# Shaping an antibody interface against a DUF4160 protein

The starting design was an antibody Fv modelled against a DUF4160 domain-containing protein from Caulobacteraceae. It sat across a target helix and an acidic C-terminal tail, with the heavy chain (HC) making most of the contacts and the light chain (LC) assisting at the tail.

Target: MPTIAFFYGIAIRMYFNDHAPAHVHAYHGGLEARFDIATGKMIDGRLGRKQRKIVENWILMYGRELNAAWTAVRNDETPERIPGPDTDHDI

Starting design: VH: EVQLVESGGGLVQPGGSLRLSCAASGFNFNFFIMNWVRQAPGKGLEWVGQISSFVDDYTTHYAESVKGRFTISRDDSKNSLYLQMNSLKTEDTAVYYCARQVLDPKSINYWGQGTTVTVSS VL: DIVMTQTPLSLSVTPGQPASISCKSSQSLLYSDGKNLLNWVLQKPGQSPQRLIYEASNRSSGVPDRFSGSGSGTDFTLKISRVEAEDVGVYYCMQNYSLPTFGQGTKLEIK

All structures and outcomes were computed, and nothing was measured in a laboratory. Numbering is sequential along each chain rather than by an antibody scheme, and residues without an HC or LC label belong to the target.

On the helix, HC N28 touched M61, HC N30 hydrogen-bonded to N57, and HC F31 lay against I54, N57 and M61 while reaching P85. HC F54 covered K53 and I54, HC V55 met I54 and the loop residue Y8, and HC D57 paired with K50. Along the tail, HC F32 rested on D86, and CDR-H3 made backbone hydrogen bonds with D86 and D88. LC R51 formed a salt bridge with D88, and LC Y54 touched I91.

Each trial was compared with the parent, meaning the best design up to that point.

## CDR-H2 on the helix and CDR-H3 on the tail

In trial 1, HC F54Q was predicted to impair binding severely. The phenylalanine had rested on K53 and I54, whereas the glutamine variant could not be placed confidently on the target. A flexible polar amide was probably a poor substitute for a broad nonpolar ring.

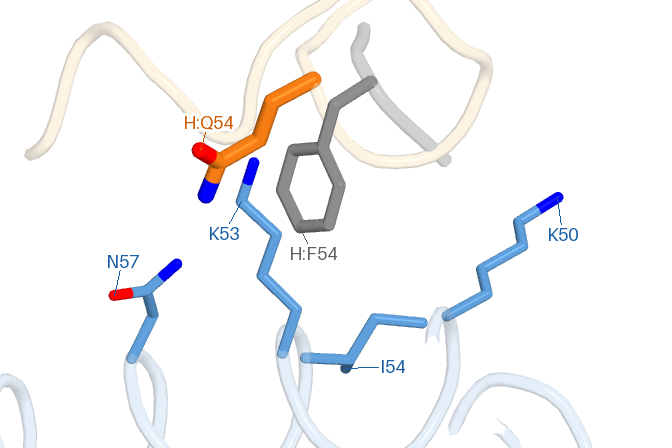
HC F54Q near target K50, K53, I54 and N57, with the old side chain in gray, the new one in orange and target residues in blue. Dashes in these pictures mark polar contacts in a single prediction; only those that persist from model to model count as bonds in the text.

Trial 2, HC F54M, was also predicted to impair binding severely. Methionine kept the position hydrophobic, yet no reliable pose emerged. This suggested that covering K53 and I54 depended on the ring's shape as well as its greasiness.

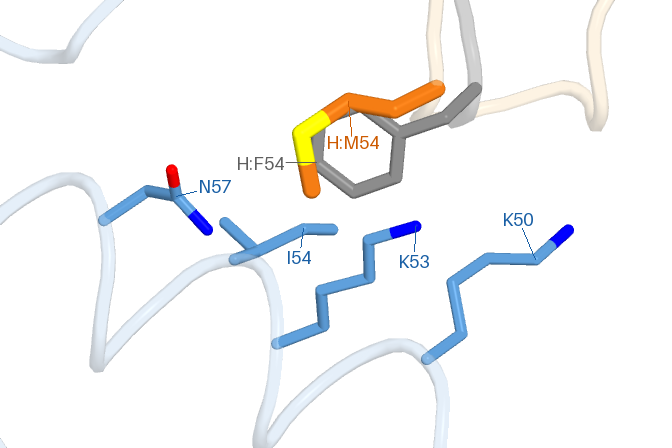
HC F54M beside target K50, K53, I54 and N57.

The substitution in trial 3, HC L103I, was predicted to impair binding. Isoleucine still touched Y8 and D86, but the leucine's backbone hydrogen bond with D86 disappeared, and HC P105 left I91. A new salt bridge from HC R100 to D88 did not compensate. Branching next to the backbone may have disturbed the loop's alignment with the tail.

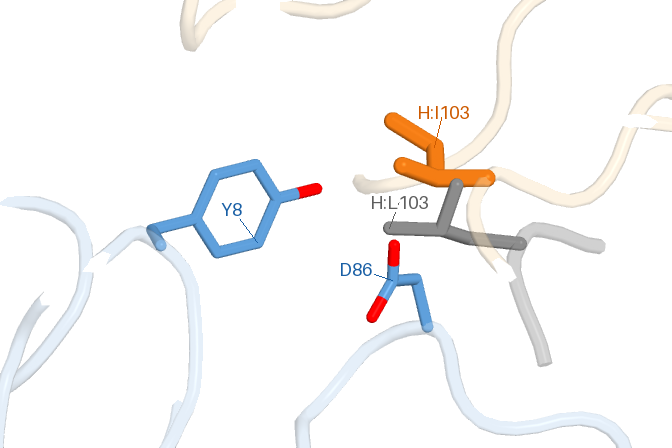
HC L103I with target Y8 and D86.

HC F54I, in trial 4, was predicted to impair binding greatly. With the ring that covered K53 and I54 gone, the binder's placement was again uncertain. Polar, flexible hydrophobic and branched replacements had all fared poorly, pointing to a need for a large, flat side chain.

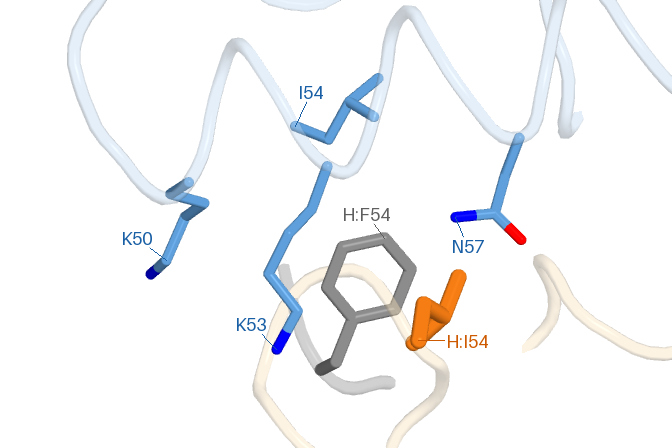
HC F54I alongside target K50, K53, I54 and N57.

Trial 5 introduced HC L103V, which was predicted to impair binding. The shorter valine only grazed Y8 and D86 and lacked the backbone bond to D86. Although HC R100 gained a salt bridge with D88, HC V102 lost its contact there, HC D104 lost its backbone bond, and HC P105 left I91. Like isoleucine, this beta-branched residue seemed to unsettle its neighbours.

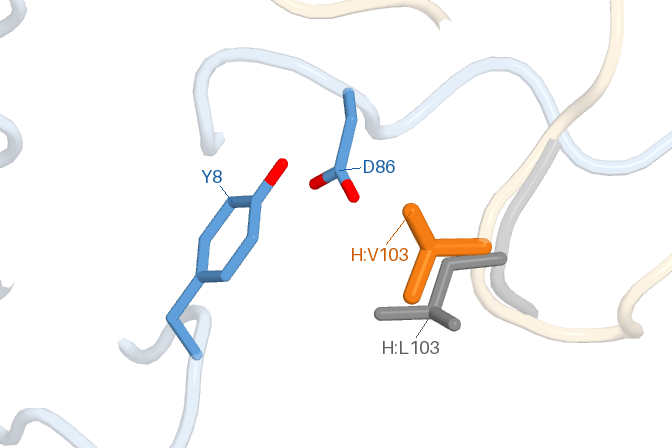
HC L103V with target Y8 and D86, the old binder superimposed on the new pose.

## CDR-H1 beside N57

In trial 6, HC N30L was predicted to improve binding, and the variant became the parent. Asparagine's hydrogen bond to N57 gave way to leucine packing against K53 and N57, while HC F54 gained contact with K50. An exposed hydrogen bond competes with water, so covering the carbon portions of these polar side chains may have been worth more.

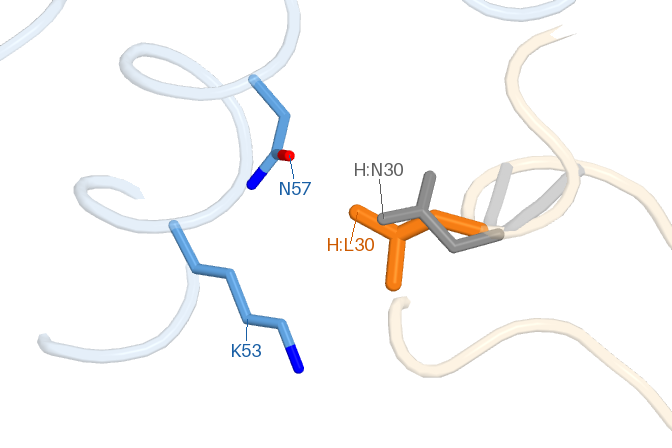
HC N30L next to target K53 and N57.

## CDR-H3 along the acidic tail

HC L103R was predicted to improve binding in trial 7 and was carried forward. In this parent, leucine touched D86 and shared a backbone hydrogen bond with it. Arginine gave up that bond but lay against both Y8 and D86 and formed a salt bridge with D86, while HC N109 lost its packing on D88. A long, unbranched stem with a positive tip plausibly suited the neighbouring aromatic ring and acid.

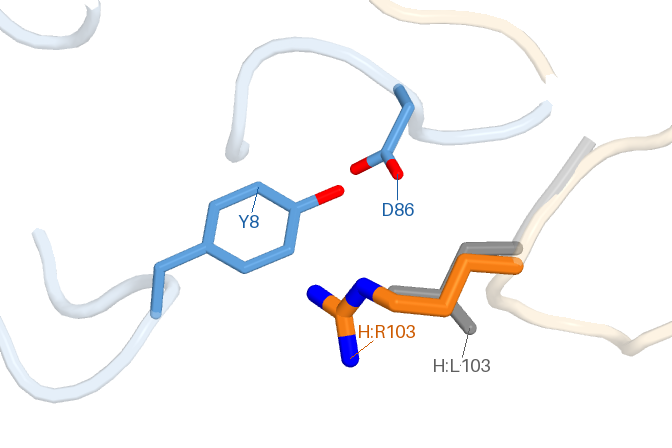
HC L103R with target Y8 and D86.

Trial 8 combined HC D104V with LC Y31D; the pair was predicted to improve binding, and both were kept. Valine preserved the backbone bond with D88 and added contact with T87, and HC N109 settled against D88 again. LC position 31 had no consistent target contact before or after. Removing a negative charge beside the acidic tail may have helped, but neither substitution was tested alone.

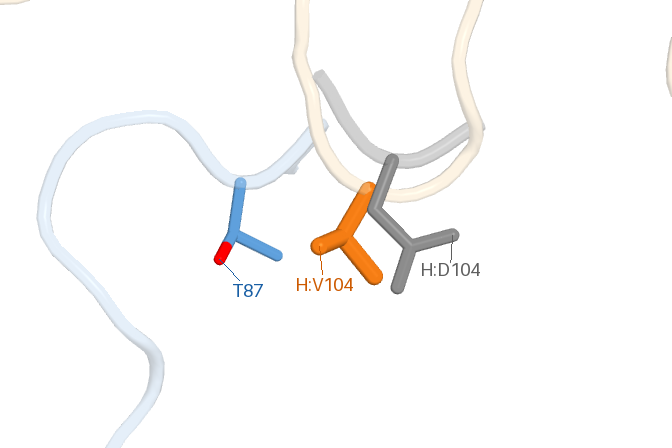
HC D104V beside target T87.

In trial 9, HC V102K was predicted to impair binding severely. Valine had simply rested on D88, whereas lysine formed a salt bridge with it, hydrogen-bonded to the D90 backbone and touched I91. Further contacts appeared elsewhere, but the parent's backbone bonds from HC R103 to D86 and HC V104 to D88 were lost, as was HC P105's contact with D88. The longer side chain apparently gained its attractive pairing at the expense of the loop's backbone alignment.

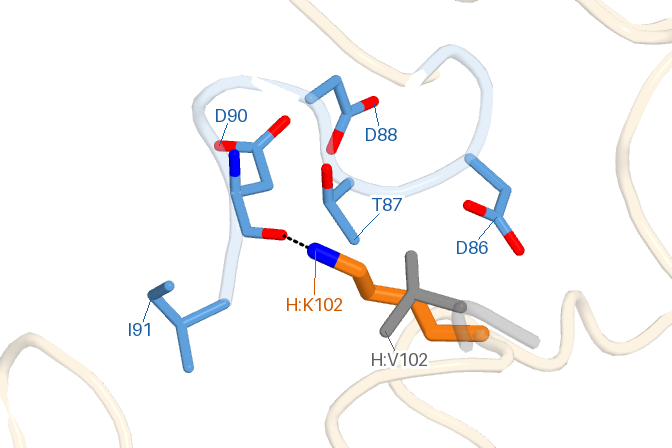
HC V102K among target D86, T87, D88, D90 and I91.

Trial 10 tested HC Y110P, which was predicted to impair binding. The parent's tyrosine lay against D90 and hydrogen-bonded to it, while proline made no lasting contact. HC R103 also left Y8, and D88 lost its HC P105 contact and HC N109 hydrogen bond, though it gained a bridge to HC R100. Proline's constrained backbone may have spread the disturbance along the loop.

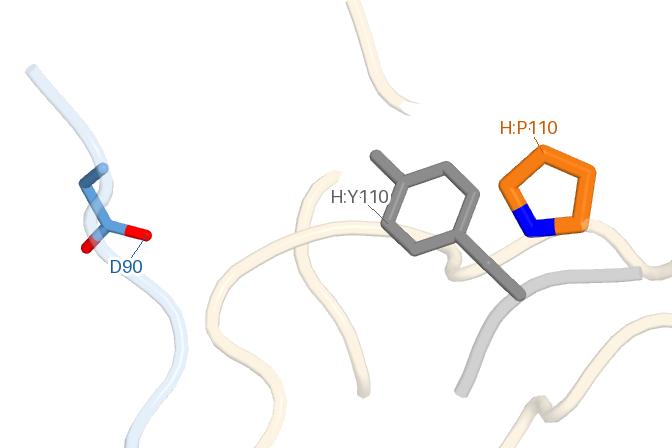
HC Y110P with target D90.

## CDR-H1 between tail and helix

HC F32R, in trial 11, was predicted to leave binding about the same, so the parent stayed. Arginine retained phenylalanine's contact with D86 and added a salt bridge to it and a hydrogen bond to the P85 backbone. CDR-H3 gained backbone bonding to D86, but HC Y110 lost D90. That loss, or the cost of stripping water from charged groups, may have cancelled the gains.

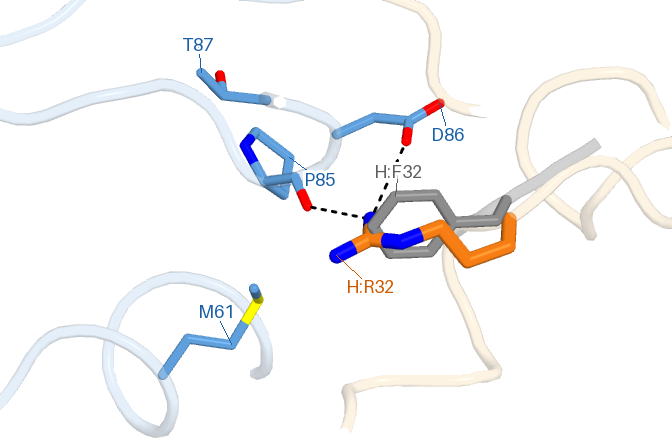
HC F32R near target M61, P85, D86 and T87.

In trial 12, HC F32A was predicted to improve binding and passed into the parent. Alanine scarcely reached D86, where the ring had rested. Instead, HC R100 took over the D86 salt bridge from HC R103, and HC V102 gained contact with D86 and T87, although HC P105 left D88. Removing bulk probably let the tail settle against CDR-H3, an opportunity the large arginine would not have offered.

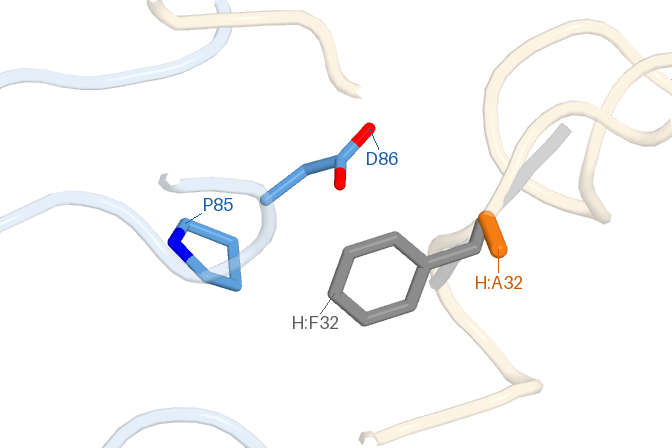
HC F32A beside target P85 and D86.

Little change in binding was predicted for HC L30I in trial 13, and it was not kept. Isoleucine leaned on N57 just as leucine had, suggesting that this site was indifferent to where the side chain branched.

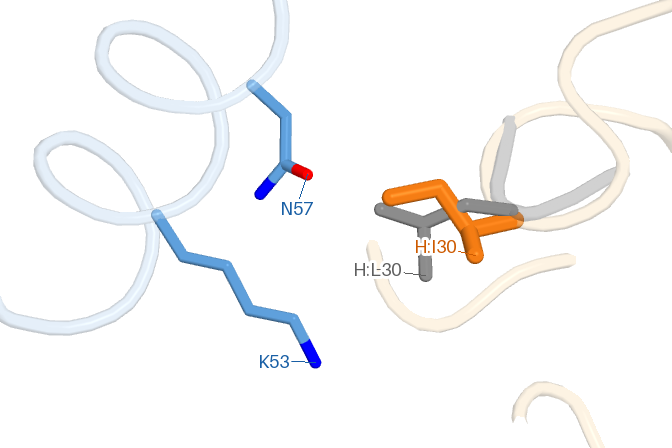
HC L30I with target K53 and N57.

## The edges at K50 and I91

Trial 14, HC D57I, was predicted to impair binding. Aspartate had formed a salt bridge with K50, but isoleucine found no stable partner. HC F54 also lost contact with K50, and a new hydrogen bond from HC R103 to Y8 did not make up the difference. The acid may have both attracted the lysine and held it against the ring.

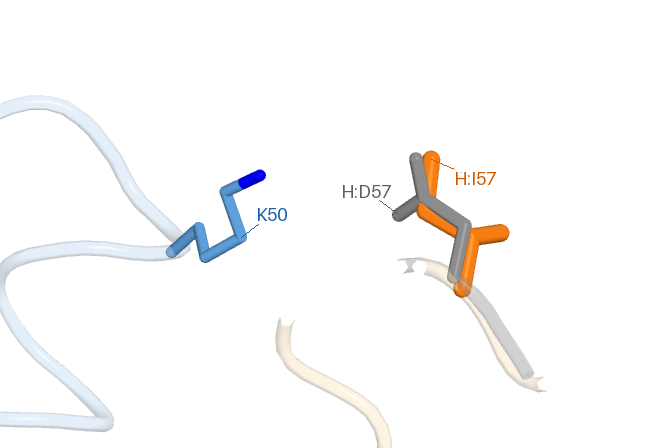
HC D57I next to target K50.

HC P105A was predicted to impair binding sharply in trial 15. Proline had touched I91, while alanine made no persistent contact. HC R100 lost its bridge to D86, and HC V102 withdrew from D86 and T87. These wider losses suggested that proline's rigidity held CDR-H3 in a shape that fitted the tail.

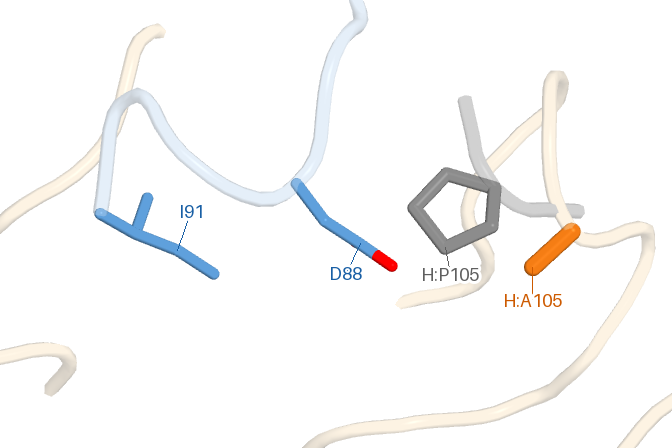
HC P105A with target D88 and I91.

## The helix face and the surroundings of D88

In trial 16, HC L30M was predicted to leave binding essentially unchanged, and leucine stayed. Methionine kept the N57 contact and also reached K53, while HC R103 gained a hydrogen bond to Y8. The similar results for leucine, isoleucine and methionine implied that moderate hydrophobic bulk mattered more here than exact shape.

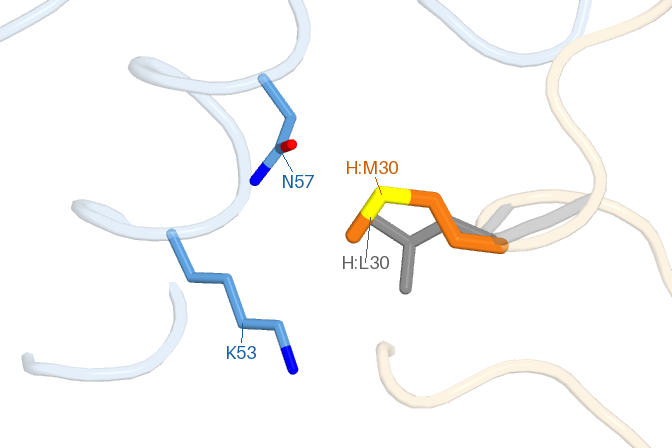
HC L30M alongside target K53 and N57.

The HC V55L substitution of trial 17 was predicted to impair binding severely. Leucine kept valine's contacts with Y8 and I54 and its backbone hydrogen bond to K50. Elsewhere, HC L30 reached K53 and HC P105 reached D88, while HC R100 lost its bridge to D86. These contacts did not readily explain so large an effect, though the site may have been too tight for leucine.

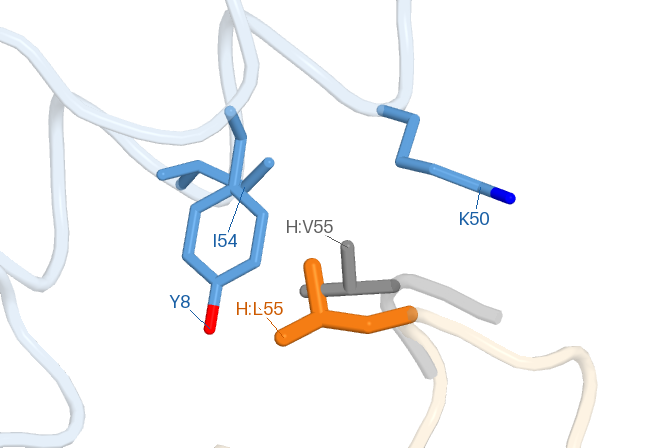
HC V55L among target Y8, K50 and I54.

Trial 18 paired HC N28D with HC N109D, and together they were predicted to impair binding greatly. HC D28 touched M61 as asparagine had. HC D109 stayed against D88 but replaced a hydrogen bond with a close approach of two negative charges. The D86 salt bridge shifted from HC R100 to HC R103, and HC V102 lost D86 and T87. Repulsion was a likely contributor, although the two substitutions were not separated.

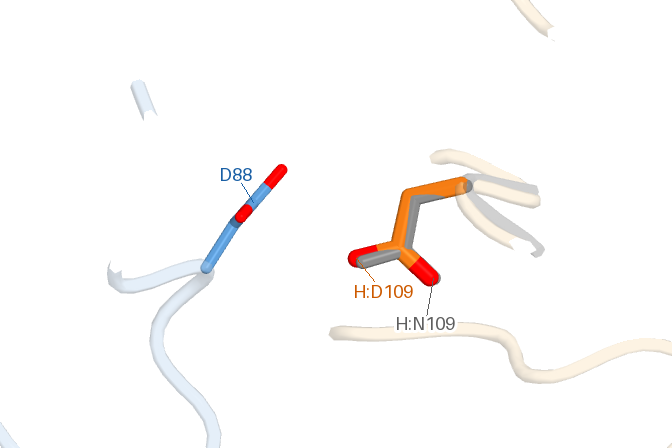
HC N109D beside target D88.

## The whole interface

The best design overall came from trial 12 and carried HC N30L, HC F32A, HC L103R, HC D104V and LC Y31D. Together these were predicted to improve binding greatly over the start, and the interface was modelled with confidence.

Final design: VH: EVQLVESGGGLVQPGGSLRLSCAASGFNFLFAIMNWVRQAPGKGLEWVGQISSFVDDYTTHYAESVKGRFTISRDDSKNSLYLQMNSLKTEDTAVYYCARQVRVPKSINYWGQGTTVTVSS VL: DIVMTQTPLSLSVTPGQPASISCKSSQSLLDSDGKNLLNWVLQKPGQSPQRLIYEASNRSSGVPDRFSGSGSGTDFTLKISRVEAEDVGVYYCMQNYSLPTFGQGTKLEIK

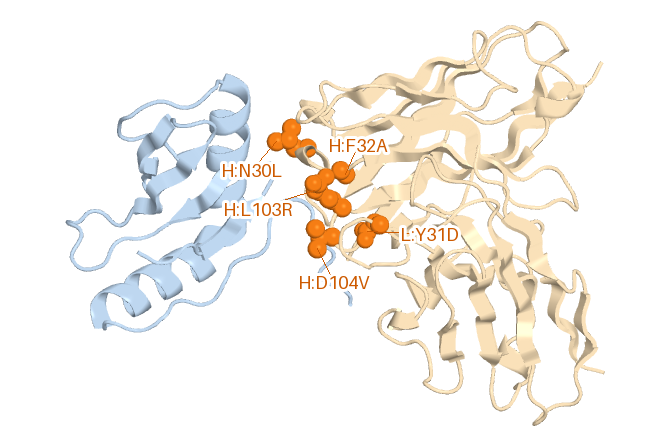
The whole final complex, with the target in pale blue, the binder in pale orange and side chains that differ from the start as orange spheres.

On the helix, the predictions favored a hydrophobic cover with an acid at its edge. That meant an aromatic ring at HC 54 over K50, K53 and I54, a compact valine at HC 55, a medium-sized nonpolar residue at HC 30, and aspartate at HC 57 facing K50. HC F31 spanned helix and tail, but was never varied.

On the tail, they favored a CDR-H3 that hydrogen-bonded through its backbone to D86 and D88. The preferred residues were valine at HC 102, arginine at HC 103, proline at HC 105 and tyrosine at HC 110, with a small residue at HC 32 apparently leaving room. Neutral residues at HC 104 and HC 109 were supported only by paired substitutions, while HC R100 and LC R51 supplied salt bridges that were not tested directly.

The predictions disfavored removing the HC 54 ring or the HC 105 proline, enlarging HC 55 or HC 102, beta branching at HC 103, and probably placing acids beside the tail. Positive charge was not enough on its own, and appeared to suit this acidic surface only where the side chain also fitted.